# Fitting a minibinder to a NUDIX protein

How do you get a grip on a surface where histidines, tyrosines and lysines sit side by side? Their rings and carbon chains offer nonpolar contact, but their polar groups need partners to replace the water they lose. That was the problem posed by our target, a NUDIX domain-containing protein from the Patescibacteria group.

The target sequence: MKKCSAVMVFNSSGELAFQMRSATDDRYPSRWDFAAGGHMDEGETTEEGAEREMKEELGIESPLEFVMHHHHPGGSDPDDEPDDLAIFKTIYDGPFNPDPKEVAEVRFFSIDEIKEMMRTNPKAFHPEVVYFFKYHGTKF

The starting minibinder, 93 residues long: MKKIRLSEEEAKEFIKEQVENNGFKESQPLEGGSPAFLYKIDGDKITAILIMPGFDEDDKDKIAYGEVVEYTVDKSKVKSVDDLYSRILDEYN

Nothing here came from a binding experiment; every structure and outcome was computed. In each round, a script mutated the best binder so far, which we will call the baseline.

At the start, the binder's second helix lay against the target's sheet, near K3, F66, H69 and D84. Binder loops reached the target's H71 and P73, and the helix carrying its K134, H136 and K139.

## Round 1: K60->Q + S86->D

The binder's K60, in a loop, only grazed target G74, G75 and Y135, while S86, on the second helix, hydrogen-bonded to target K3. Predicted affinity fell, and the pair was dropped. An aspartate near a lysine might seem attractive, but the model could no longer place the binder reliably, so neither mutation could be singled out.

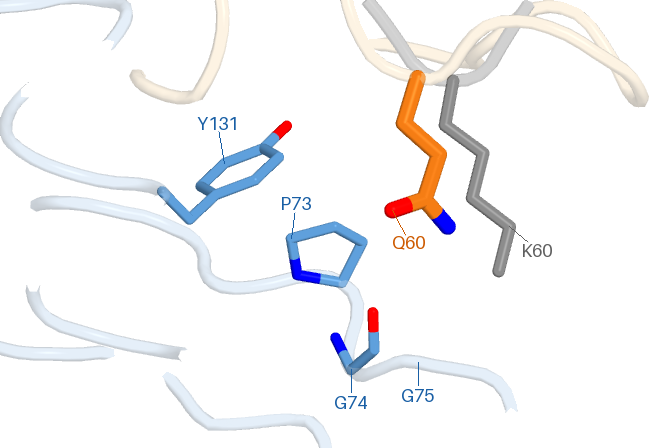
K60->Q near target P73, G74, G75 and Y131, with the old side chain in gray, the new one in orange and target residues in blue. Throughout, dashed lines are the polar contacts of just the one model drawn; the discussion ignores those that don't recur across predictions.

## Round 2: K60->F + S86->A

Now the loosely engaged lysine became aromatic, and the serine lost the hydroxyl that bonded to target K3. The calculation disfavored this pair too, again without a dependable binding geometry. Both rounds had removed a positive charge and that hydroxyl, so either loss could have mattered.

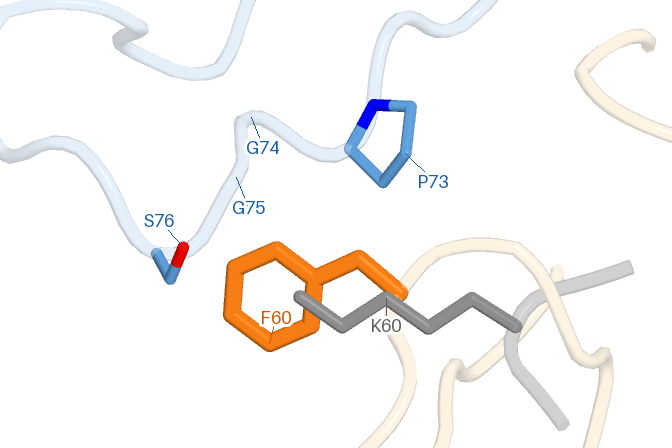
K60->F beside target P73, G74, G75 and S76.

## Round 3: E31->D + S34->V

In another binder loop, E31 formed a salt bridge with target K139, and S34 hydrogen-bonded to target H136. The mutations were predicted to impair binding, and the complex became uncertain. Aspartate has a shorter reach and valine has no hydroxyl, but we could not tell whether either difference was the cause.

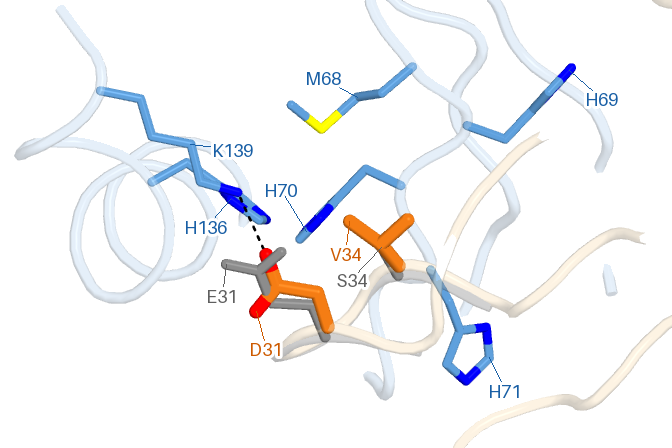
E31->D + S34->V among target M68 to H71, H136 and K139.

## Round 4: Q28->N

From the binder's second strand, Q28 lay against target H69 and hydrogen-bonded to its backbone. With asparagine, predicted affinity fell and no trustworthy pose emerged. The amide was still there, one methylene closer to the binder, which suggested that reach mattered.

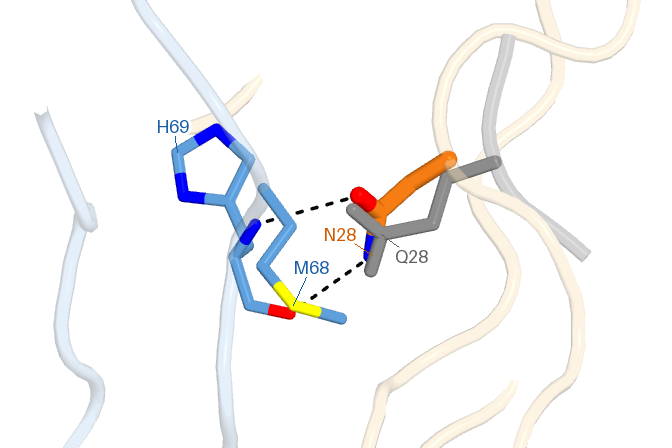
Q28->N next to target M68 and H69.

## Round 5: K75->L + D82->N

The binder's K75 sat in a loop without lasting target contact; D82, on the second helix, rested against target F66. The modelled interface improved, and both mutations entered the baseline.

N82 kept the contact with F66 and added a hydrogen bond to target H69, while L75 stayed out of the interface. A neutral amide is plausibly easier to shelter beside a phenyl ring than a charged carboxylate, although the two mutations were never tested apart.

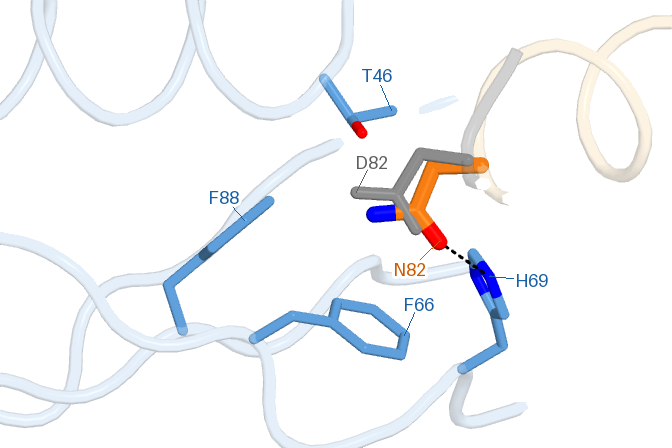
D82->N among target T46, F66, H69 and F88.

## Round 6: I51->V

I51, on the binder's fourth strand, made no persistent contact with the target. Removing one carbon was favored by the calculation, and V51 was carried forward. The valine did not engage the target either. Nearby, binder P53 regained a contact with target H71 that had been present at the start, but the contacts offered no clear explanation.

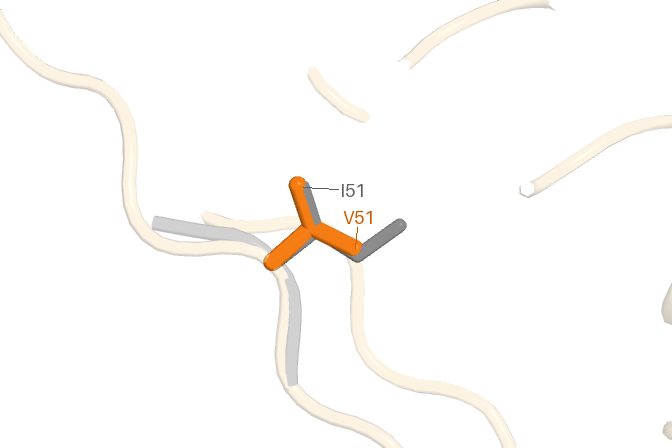
I51->V, with no target residue near enough to be drawn.

## Round 7: G32->P

The binder's loop glycine G32 just brushed target Y135. Predicted affinity rose with proline, which joined the baseline.

P32 settled against Y135, and its backbone hydrogen-bonded to target H136. Binder P35 gained contact with target H71, and binder D61 now lay against Y135 and bonded to it. Meanwhile, binder S34 gave up its hydrogen bonds to H136 and the H69 backbone. Giving the tyrosine a nonpolar neighbour probably helped, and the loop's other contacts may have shifted to suit.

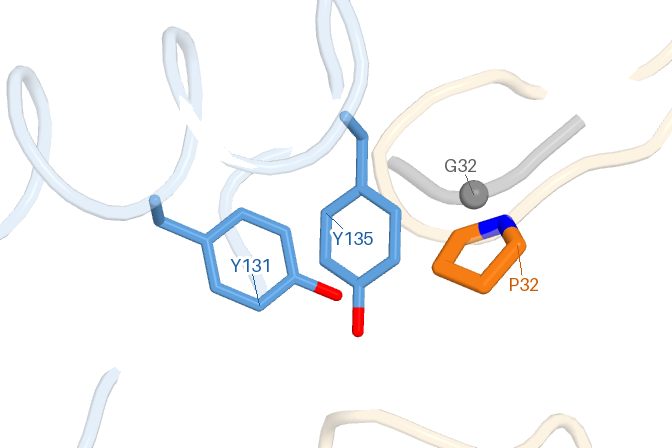
G32->P facing target Y131 and Y135.

## Round 8: F55->I + Y85->S

Here two binder aromatics were replaced. The loop residue F55 touched target P73, and Y85, on the second helix, covered target H69 and D84 and hydrogen-bonded to D84. The modelled interface deteriorated, so the baseline stood.

I55 still touched P73, but S85 kept only H69. Binder S86 and L89 both lost target K3, and K60 lost P73. New contacts with target M68, H69 and T46 evidently did not compensate. Serine was probably too short to stand in for tyrosine, though I55 may have shared the cost.

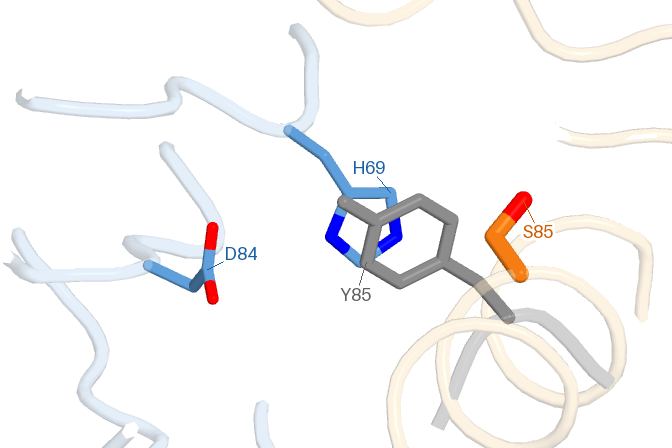
Y85->S opposite target H69 and D84.

## Round 9: S34->P

By now, binder S34 made only glancing contact with target M68, H69 and H136. Proline was strongly disfavored by the calculation, which found no convincing arrangement of the complex. Because proline restricts the backbone and removes its NH, it may have distorted the loop, whose neighbouring G33 bonded to the target's strand.

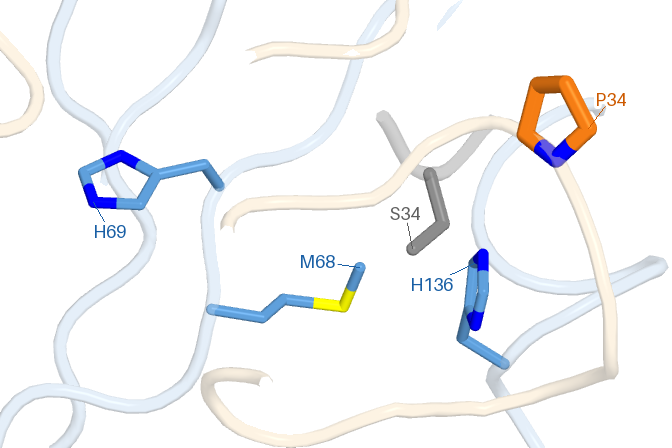
S34->P overlaid on the baseline's pose, near target M68, H69 and H136.

## Round 10: S34->N + P53->Y

The lightly engaged serine became an amide, while P53, on the binder's fourth strand and only skimming target H71, became a large aromatic. Predicted affinity fell, and neither was kept.

N34 hydrogen-bonded to target H70 and H136 and leaned on H136, but Y53 found no stable partner. Binder P35 lost H71, and K60 and D61 lost backbone hydrogen bonds with target Y131 and Y135, respectively. Those losses may have outweighed the new bonds.

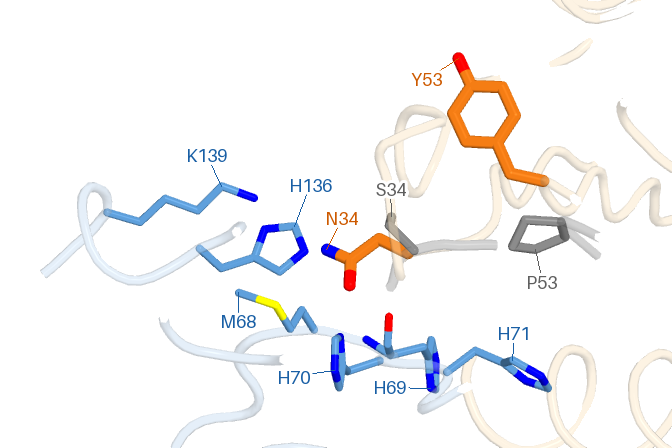
S34->N + P53->Y around target M68 to H71, H136 and K139.

## Round 11: N82->F

The binder's N82 touched target F66 and hydrogen-bonded to H69. What would a ring do there? It was predicted to impair binding, and asparagine stayed.

F82 reached both F66 and F88 on the target, but could not keep the bond to H69, and binder G33 lost a backbone hydrogen bond with target H70. The position seemed to benefit more from a neutral polar group than from extra aromatic contact.

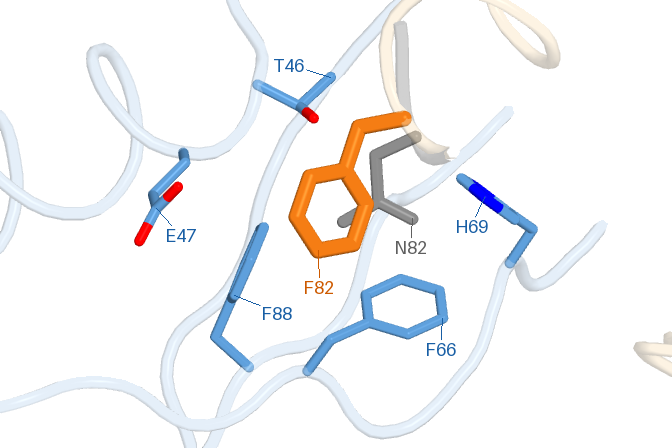
N82->F surrounded by target T46, E47, F66, H69 and F88.

## Round 12: Q28->F

We returned to the binder glutamine that lay along target H69 and bonded to its backbone. With phenylalanine, the modelled interface deteriorated sharply.

F28 met target F66 and M68 instead, and binder N82 picked up a hydrogen bond to target T46. A phenyl ring cannot satisfy a backbone polar group as an amide can, and the new contacts were apparently a poor exchange.

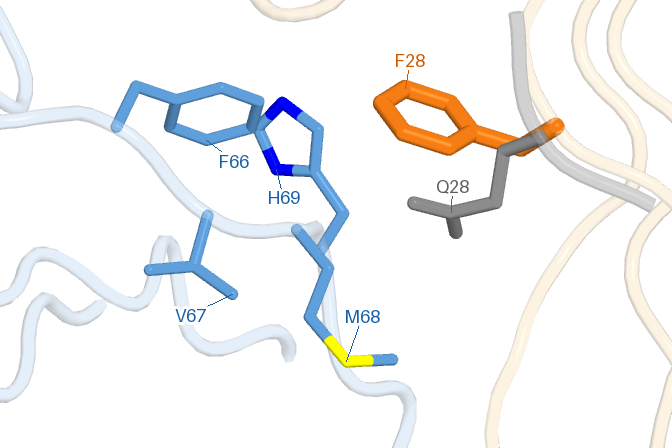
Q28->F alongside target F66, V67, M68 and H69.

## Round 13: Q28->E + P32->D

Two acids replaced binder Q28, the partner of target H69, and P32, which rested on target Y135 and bonded to H136 through its backbone. Predicted affinity fell steeply, leaving the binder's placement unresolved.

Glutamate has glutamine's length but cannot ordinarily donate a hydrogen bond, and aspartate would put charge against a tyrosine ring. Either could have been costly.

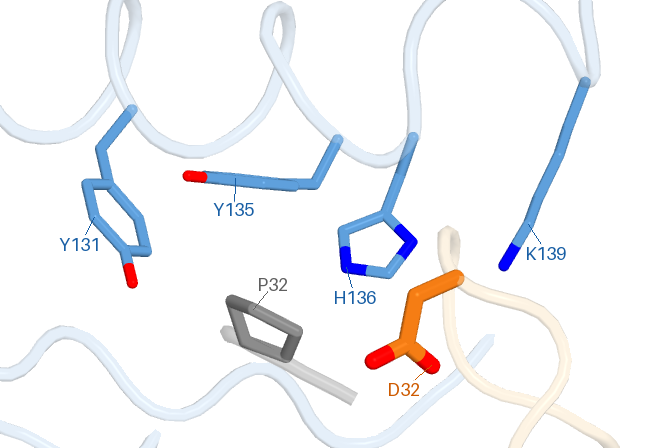
P32->D superimposed on the baseline's pose, by target Y131, Y135, H136 and K139.

## Round 14: S34->N

This time asparagine alone replaced the binder serine that grazed target M68, H69 and H136. Predicted affinity was essentially unchanged, and the baseline kept serine.

N34 again bonded to target H70 and H136 and lay against H136. Perhaps those bonds merely repaid the cost of displacing water. The result also pointed to P53->Y as the likely liability in round 10.

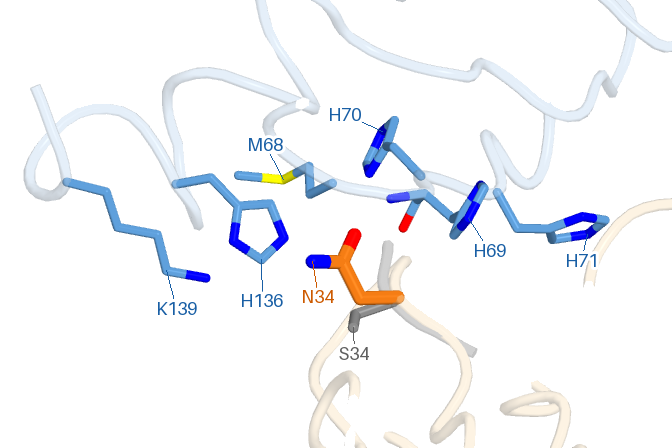
S34->N on its own, near target M68 to H71, H136 and K139.

## Round 15: Q28->S

The binder's Q28, still bonded to the backbone of target H69, was exchanged for a small polar residue. The calculation disfavored the mutation. S28 had no sustained target contact. Taken with asparagine, phenylalanine and glutamate, this suggested that the position needed both glutamine's length and its amide.

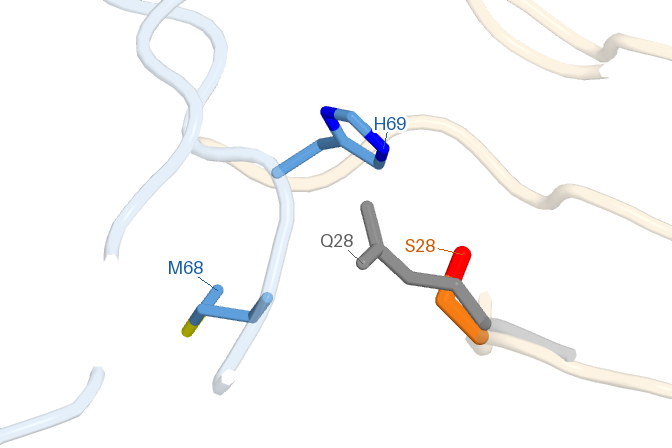
Q28->S across from target M68 and H69.

## Round 16: S34->N + L89->V

The mutation of the lightly engaged S34 was now paired with one at L89, which spanned target K3 and D84 from the binder's second helix. The modelled interface deteriorated, and the pair was set aside.

N34 made its familiar contacts with H70 and H136, while V89 kept D84 but lost K3. Since S34->N alone had been neutral, valine was the probable cause: it is shorter than leucine and less comfortable in a helix.

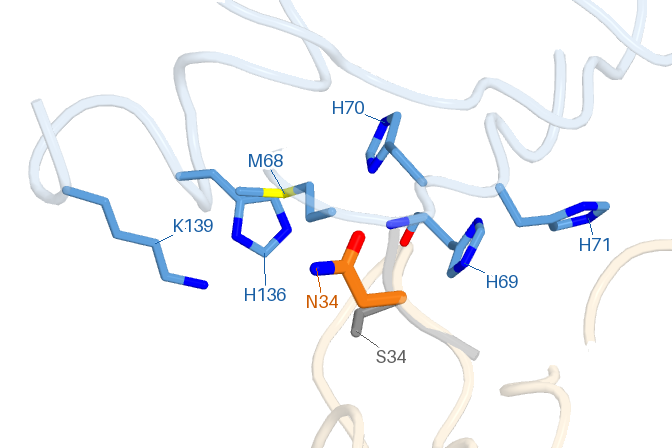
S34->N in the double mutant, near target M68 to H71, H136 and K139.

## Round 17: P32->V + S34->A

Both mutations fell in the same binder loop, where P32 engaged target Y135 and H136, and S34 sat loosely beside M68, H69 and H136. They were predicted to improve binding and became the new baseline.

V32 contacted target Y131 as well as Y135 and preserved the backbone bond to H136, so proline's rigidity was evidently not essential. A34 made only faint contacts, now including H71. A branched nonpolar side chain plausibly suited the two tyrosines, but alanine may also have contributed.

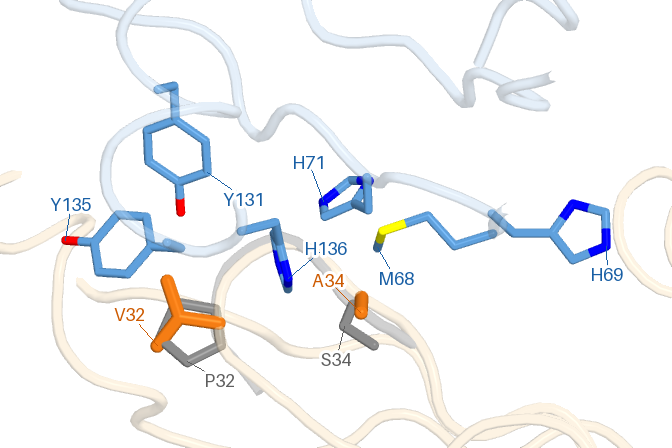
P32->V + S34->A among target M68, H69, H71, Y131, Y135 and H136.

## Round 18: M52->R + F55->L

On the binder's fourth strand, M52 lay against target M1 and H71, and in the following loop F55 touched P73. Predicted affinity fell a long way, and the baseline was retained.

R52 kept H71 and formed a salt bridge with target D84, but lost M1; L55 still touched P73. Elsewhere, binder V32 lost Y131, P53 lost H71 and K60 lost P73. The salt bridge may not have paid for sheltering a charge and loosening the packing, though the effect of L55 could not be separated.

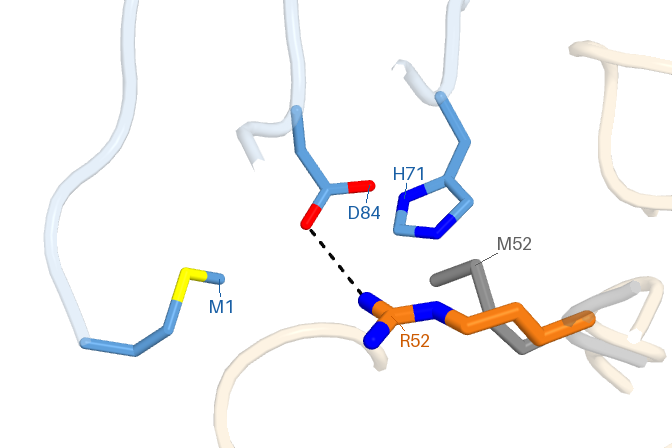
M52->R near target M1, H71 and D84.

## What this target wants

The best design came from round 17 and carried G32->V + S34->A + I51->V + K75->L + D82->N. Its predicted binding was far better than that of the starting design, and its interface was modelled with confidence.

The final sequence: MKKIRLSEEEAKEFIKEQVENNGFKESQPLEVGAPAFLYKIDGDKITAILVMPGFDEDDKDKIAYGEVVEYTVDLSKVKSVNDLYSRILDEYN

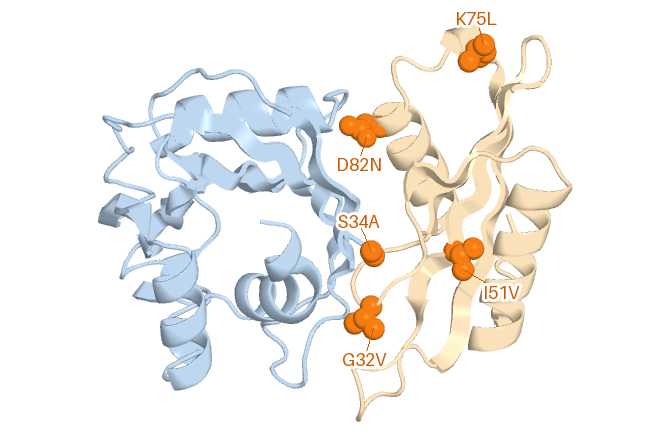
The whole final complex, with the target in pale blue, the binder in pale orange and side chains that differ from the start as orange spheres.

Around the target's H69, the predictions favored neutral polar side chains of the right length: glutamine at binder position 28 for the backbone, asparagine at 82 beside target F66, and tyrosine at 85 reaching target D84. Along the rest of that binder helix, they supported leucine at 89, with S86 and D90 pairing with target K3. The binder's Y92 and N93 met target M1, although these two and D90 were never varied.

Against the target's Y131 and Y135, the calculations favored a compact nonpolar residue at binder position 32. Next to it, G33 bonded to target H70 and H71, and alanine, serine or asparagine was tolerated at 34. Binder E31 and D61 formed salt bridges with target K139 and K134, while M52, P53, F55 and K60 covered the stretch around target H71 and P73. V51 and L75 were retained without any direct role at the interface.

The predictions argued against proline at binder position 34, aromatics at 28, 53 and 82, and shorter side chains at 28 and 89. Less certainly, because these came in pairs, they discouraged new charges at 28, 32 and 52, shrinking Y85, and replacing K60 together with S86. Above all, they favored adding contacts while preserving the hold on H69 and the neighbouring packing; a new bond or ring contact was not enough by itself.